Researcher: How does a binder grip a surface where greasy side chains lie among charges and exposed backbone groups? It has to cover the first without leaving the others short of polar partners. Our target is the putative 2'-deoxynucleoside 5'-phosphate N-hydrolase 1 of a Candidatus Bathyarchaeota archaeon.

The target sequence: MEDTYLKIYFAGSIRGSEPDREWFQQLIQYIKQYAKVMTEHSFDFSYENEIKKDDTGIYTTDMAWLMKSDVLIAEVTAPSLGVGYEIAKAETWGLPVLLLYRESLNRAPSAILNGNKNLHMIKYNEKPEVFKAIAEFIEALRLDA

The starting minibinder, 79 residues long: MSANLSPEERERRRLRDRIARARLAARNALDPAYRERHGLSDTKVYILVQNAKNAERLLRLLDTDPEAYEIFAARRRRR

Modelled complex:
């Protein structure tokens, strides 16, 4: 199989609310038009898939996927220790990182993420802004000389 | 001359060439006049700077951690 597809690790709070789960699935479906999503099945919340892996297996699988990825894209509106860990590993391993944060009048993103110049945070209000941001990010990755 | 290089020497040459190009692109992207003239978005500037850092990292890994190098080198552009 030719390995020409951009490989994206998508991260988001898996144990978050039901609306967040639907949003993550929408993001994954959009990204799949342009790239392989390494973590696609981690966001399949079917009953059978949710009961089958132990913690070590999850960690080992996720780290292997992240190491093989070209990019991390993370939705960070809802806090998650796991997503934070994945972001730190991606930075250490030299992956470009796109962070997606929904703005709110009474919240700010974590300073440790927002202030890190090795990460690229896009703050958005409406979902269509996110799709545009992802498309721009993917195009920027592909226009290398 | 390049026809006589070992596989490792050819890879180092490719990495040095990649680093030179990536550093120039990043330097230009950080120049405000160049950014405006070429319409570079914040997203594109971020990627160009990361490309330079990553190319430099790969060259260091070739010497210090060849196993990690092989894994991360597989991310090279084939697009």

Modeller: Every structure and binding outcome here is predicted, and none is measured. The binder's third helix lies against target P96, N118, H120 and F137, while its fourth meets target M67 and W93. Each trial alters the incumbent, the best design so far, and is compared with it.

Researcher: Trial 1 makes R to E at position 57, R to P at position 75 and R to H at position 77. Binder R57 grazes target T92, W93 and G94, R75 hydrogen-bonds to the backbone of target S69 and W93, and R77 has no lasting partner. What happens?

Modeller: Predicted binding is far weaker, with no reliable placement of the binder. Proline cannot make arginine's hydrogen bonds and may distort the fourth helix, though any of the replacements could contribute.

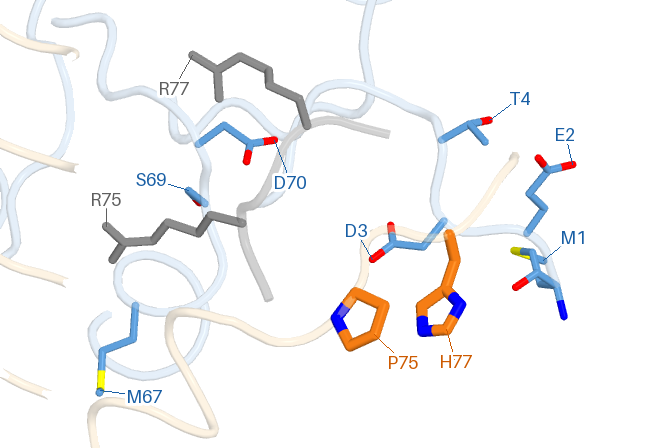
Overlay of P75 and H77 near target M67, S69 and D70, with old side chains gray, new ones orange and target residues blue. Here and below, any dashes link polar atoms that lie close in one sampled model; the discussion ignores those that don't recur across predictions.

Researcher: Trial 2 makes Y to L at position 46, F to S at position 72 and R to Q at position 78. Binder Y46 rests against target P96, N118, L119, H120 and F137 and hydrogen-bonds to the V97 and N118 backbone. F72 covers target M67 and W93, and R78 skims target D3 and T4.

Modeller: The calculation strongly disfavors this, and no convincing complex emerges. Losing tyrosine's ring and hydroxyl is a plausible cause, but is not isolated here.

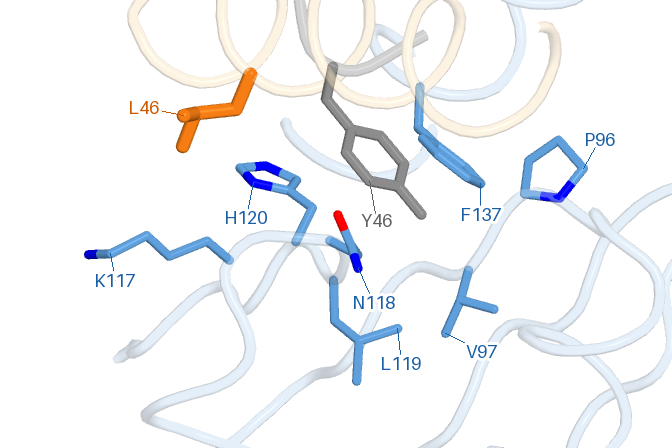
Y to L at position 46, near target P96, H120 and F137.

Researcher: Trial 3 makes R to E at position 16, Q to M at position 50 and F to E at position 72. Binder R16 has no regular contact, Q50 brushes target P96, K117 and N118, and F72 covers target M67 and W93.

Modeller: Predicted binding is stronger, so all three enter the incumbent. E16 stays unengaged, M50 brushes target G94, L95, P96 and N118, and E72 only grazes target W93. These contacts do not explain the gain.

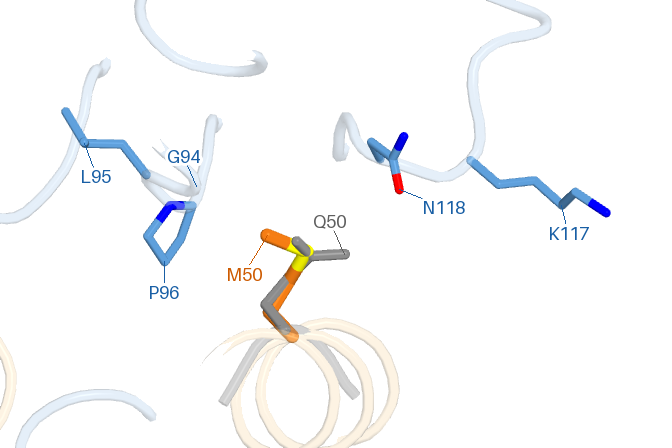
Q to M at position 50, near target G94, P96 and N118.

Researcher: Trial 4 makes N to V at position 51, R to P at position 78 and R to K at position 79. Binder N51 currently lacks a partner. R78, though near target K7's positive charge, forms a salt bridge with target D70 and bonds to the K68 backbone. R79 skims target L6, P96 and L141.

Modeller: This variant is disfavored by the calculation. V51 grazes target D144, P78 grazes target T4, and K79 meets target Y5. The lost salt bridge may matter, as may a bond lost between binder N54 and target G94.

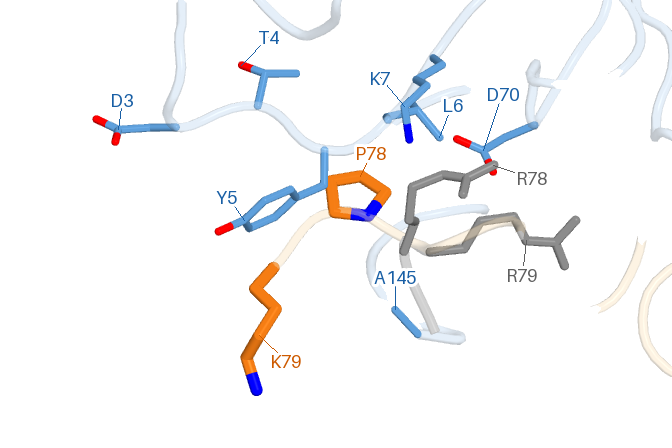
Replacements P78 and K79, near target T4, Y5 and D70.

Researcher: Trial 5 makes only Y to G at position 46, where tyrosine nestles among target P96, H120 and F137 and bonds to backbone.

Modeller: Binding is predicted to be much weaker, and the binder finds no dependable position. Glycine removes the whole side chain and may also loosen the helix.

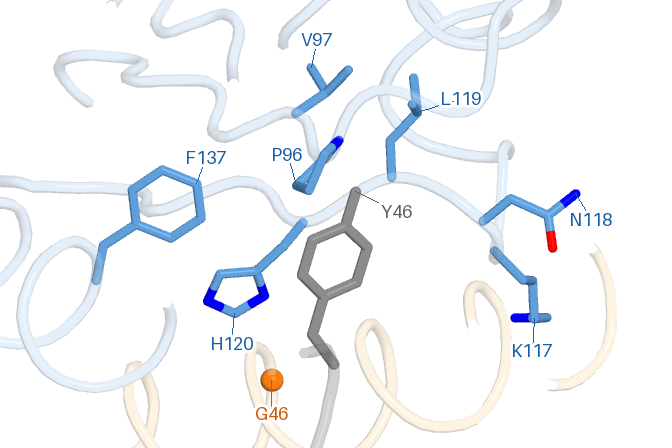
Y to G at position 46, near target P96, V97 and H120.

Researcher: What about trial 6, Y to S at position 46, starting from those same contacts?

Modeller: It is heavily disfavored by the calculation, again without a credible complex. Serine has a hydroxyl, but probably cannot reach the target backbone or fill the ring's space.

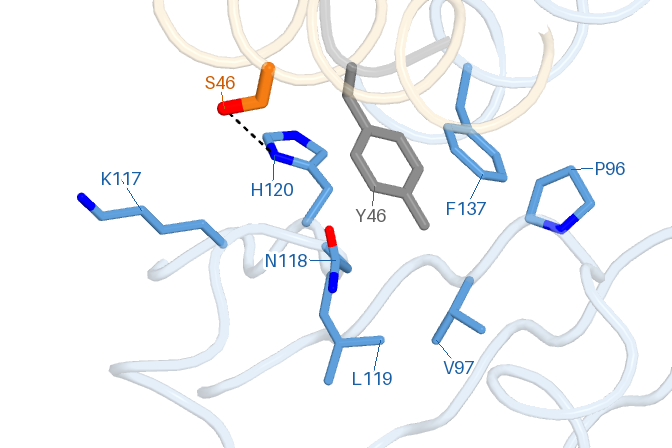
Y to S at position 46, near target V97, N118 and F137.

Researcher: Trial 7 makes M to S at position 1, N to I at position 54 and R to A at position 60. Of these, only N54 engages the target, hydrogen-bonding to its G94 backbone.

Modeller: Predicted binding is weaker. I54 leans on target P96, while binder R75 and R78 lose bonds to the backbone of target S69 and K68. Nonpolar contact may be poor compensation for those hydrogen bonds.

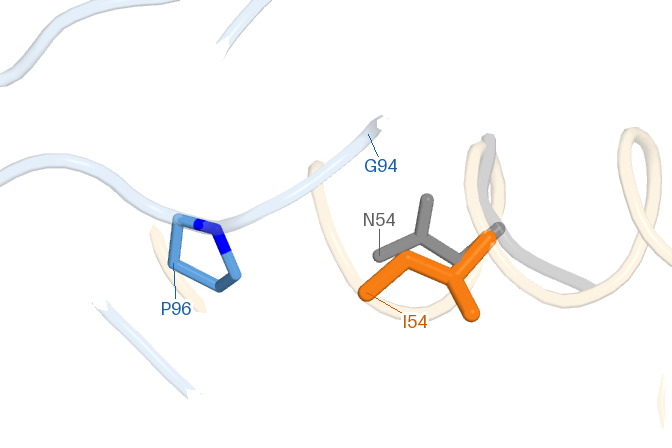
N to I at position 54, near target G94 and P96.

Researcher: Trial 8 makes T to N at position 43, R to M at position 75 and R to L at position 79. Binder T43 bonds to target H120 and touches E136 and F137. R75 bonds to the backbone of target M67, S69 and W93, and R79 skims target L6, P96 and L141.

Modeller: The calculation disfavors the combination. N43 keeps the bond to target H120, M75 touches target M67, and L79 meets target D70 and P96. The cost may lie in losing arginine's backbone bonds, or binder Y46's hold on target N118.

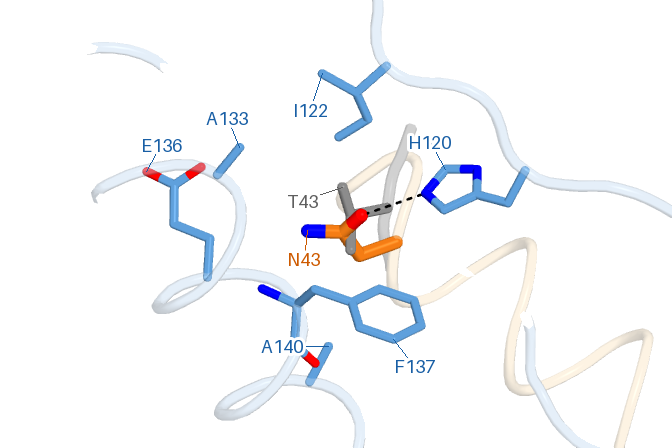
T to N at position 43, near target H120, E136 and F137.

Researcher: Trial 9 makes A to M at position 68, in the fourth helix, where alanine has no consistent target contact.

Modeller: It is favored by the calculation and joins the incumbent. M68 lies against target M67 and W93, so its long, flexible side chain probably covers nonpolar surface beyond alanine's reach. Binder R75 also gains contact with target D70, and R79 with target L143.

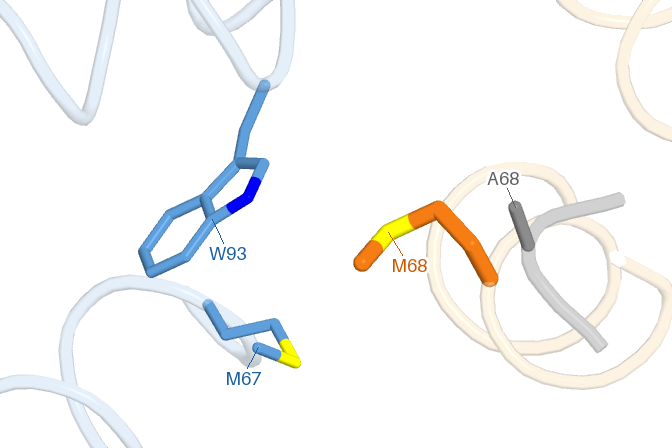
A to M at position 68, near target M67 and W93.

Researcher: Trial 10 makes K to E at position 53, E to F at position 72 and R to F at position 78. Binder K53 hydrogen-bonds to target N118, E72 grazes target W93, and R78 pairs with target D70.

Modeller: Predicted binding is far weaker. F72 rests on target W93, but binder M68 loses that contact, and E53 and F78 find no stable partners. The restored ring seemingly cannot offset the lost polar links.

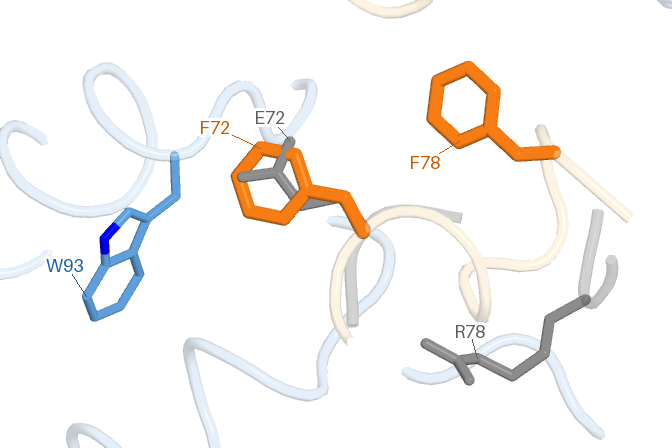
Overlay of replacements F78 and F72, with target W93.

Researcher: Trial 11 makes T to K at position 43, Y to R at position 46 and R to Q at position 57. Binder T43 and Y46 both touch target H120 and F137. R57 now bonds to the target's T92 backbone and lies against its W93.

Modeller: The calculation disfavors this by a wide margin and yields no trustworthy arrangement. Positive charges may suit that partly nonpolar patch poorly, although the effects cannot be separated.

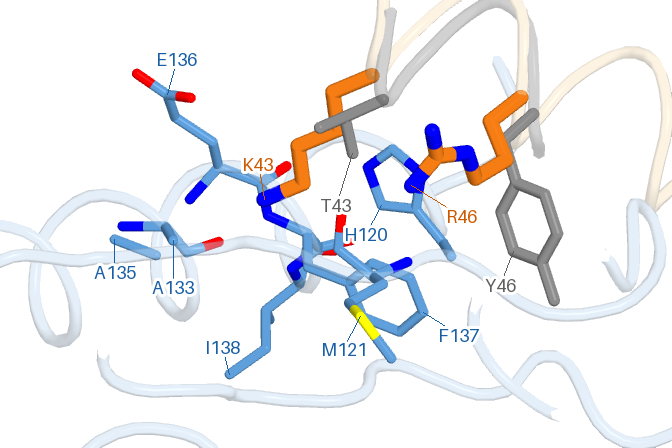
Overlay of replacements R46 and K43, near target H120, E136 and F137.

Researcher: Trial 12 makes E to T at position 72, where glutamate just brushes target W93.

Modeller: Much weaker binding is predicted, with no reliable docked position. So light a contact does not explain that. Threonine's branching may strain the helix, or the negative charge may help this arginine-rich segment.

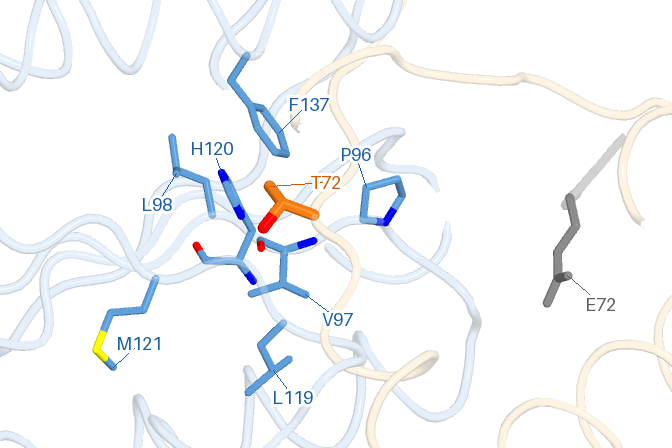
Overlay of E to T at position 72, with target P96, H120 and F137.

Researcher: Trial 13 makes K to Y at position 44, N to S at position 54 and R to N at position 75. All three originals bond to target backbone: K44 at A140, N54 at G94, and R75 at M67, S69 and W93.

Modeller: This set is strongly disfavored by the calculation. Y44 touches target A140, S54 skims target G94, and N75 meets target K68. None keeps its backbone bonds, which likely accounts for much of the drop.

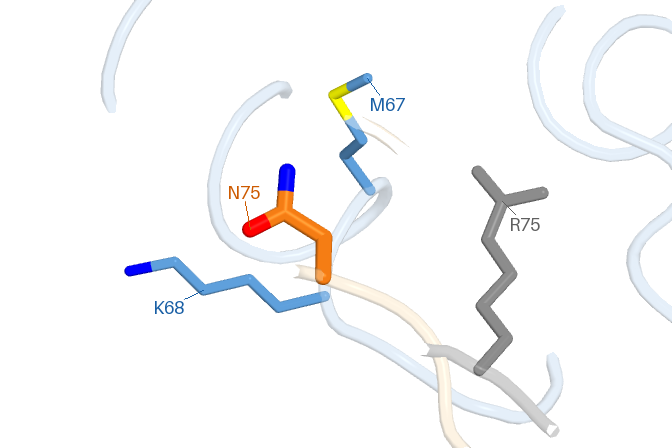
Overlay of R to N at position 75, near target M67 and K68.

Researcher: Trial 14 makes R to K at position 79. This terminal arginine now touches target L141 and L143 and bonds to the L141 backbone.

Modeller: Predicted binding is weaker. K79 holds no lasting contact. Since the charge is unchanged, arginine's reach and broad hydrogen-bonding head probably matter.

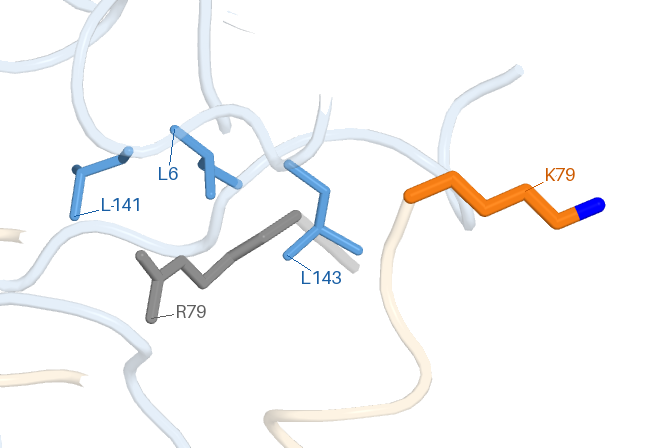
R to K at position 79, near target L6, L141 and L143.

Researcher: Trial 15 makes N to L at position 51, where asparagine lightly meets target L143.

Modeller: The calculation disfavors it. L51 contacts target D144, while binder I47 loses contact with target P96. A greasy side chain beside a carboxylate may be a poor match and may shift the helix.

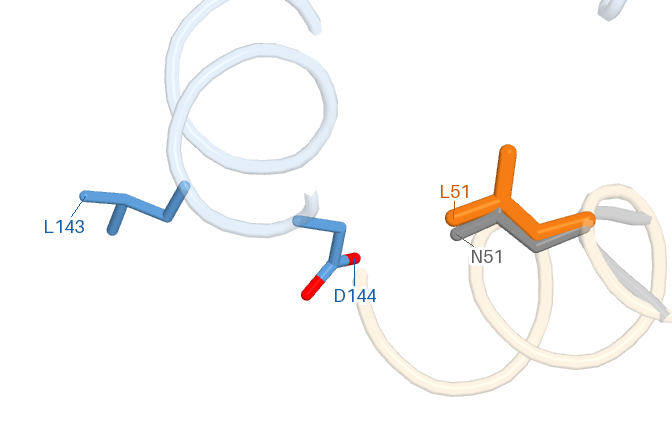
N to L at position 51, near target L143 and D144.

Researcher: Trial 16 makes R to P at position 57, whose arginine engages target T92 and W93.

Modeller: Binding comes out far weaker in the prediction. P57 has no regular partner, and binder M68 and R75 both lose their links to target W93. Proline probably disturbs the third helix as well as removing contacts.

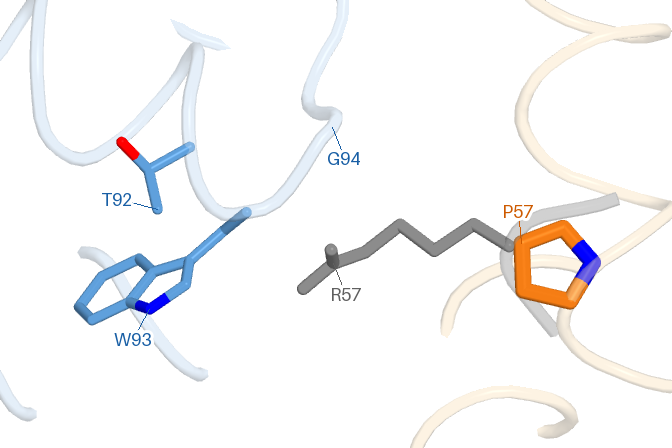
R to P at position 57, near target T92, W93 and G94.

Researcher: Trial 17 makes N to I at position 54 by itself. The asparagine sits against target G94 and bonds to its backbone.

Modeller: Predicted binding is weaker. I54 meets target P96, while binder I47 loses that contact and K44 lets go of target A140. Isoleucine apparently forfeits a hydrogen bond and unsettles its neighbors, which may also explain trial 7.

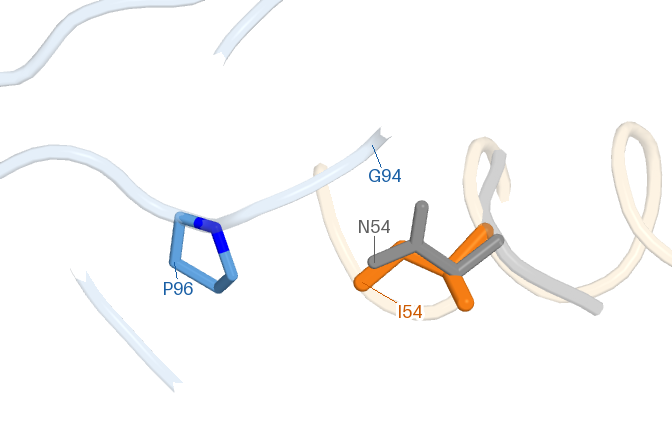
N to I at position 54, beside target G94 and P96.

Researcher: Which design stands best overall?

Modeller: The incumbent from trial 9, with predicted binding far stronger than the start's and a confidently modelled interface. It carries R to E at position 16, Q to M at position 50, A to M at position 68 and F to E at position 72.

Its sequence: MSANLSPEERERRRLEDRIARARLAARNALDPAYRERHGLSDTKVYILVMNAKNAERLLRLLDTDPEMYEIEAARRRRR

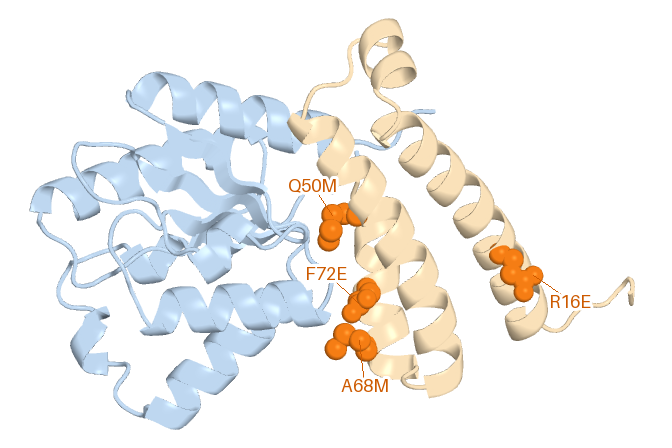
The final complex, with the target pale blue, the binder pale orange and side chains that differ from the start as orange spheres.

Researcher: What does this target want from a binder?

Modeller: The predictions favor nonpolar contact combined with hydrogen bonds to exposed target backbone. Binder Y46 supplies both, and every variant lacking it fares far worse. Beside it, I47 covers target P96, F137, A140 and L141, while T43 and K53 bond to target H120 and N118. Methionine at position 68 covers target M67 and W93, and is the only replacement favored on its own.

They also favor asparagine at position 54 and arginines at positions 57, 75, 78 and 79, all reaching target backbone, with R78 also pairing with target D70. The evidence for positions 75 and 78 comes only from combined replacements. Glutamate at position 72 is preferred to threonine, for unclear reasons.

The predictions argue against proline in the contacting helices, leucine at position 51, lysine at position 79, and trading a backbone hydrogen bond for a greasy contact.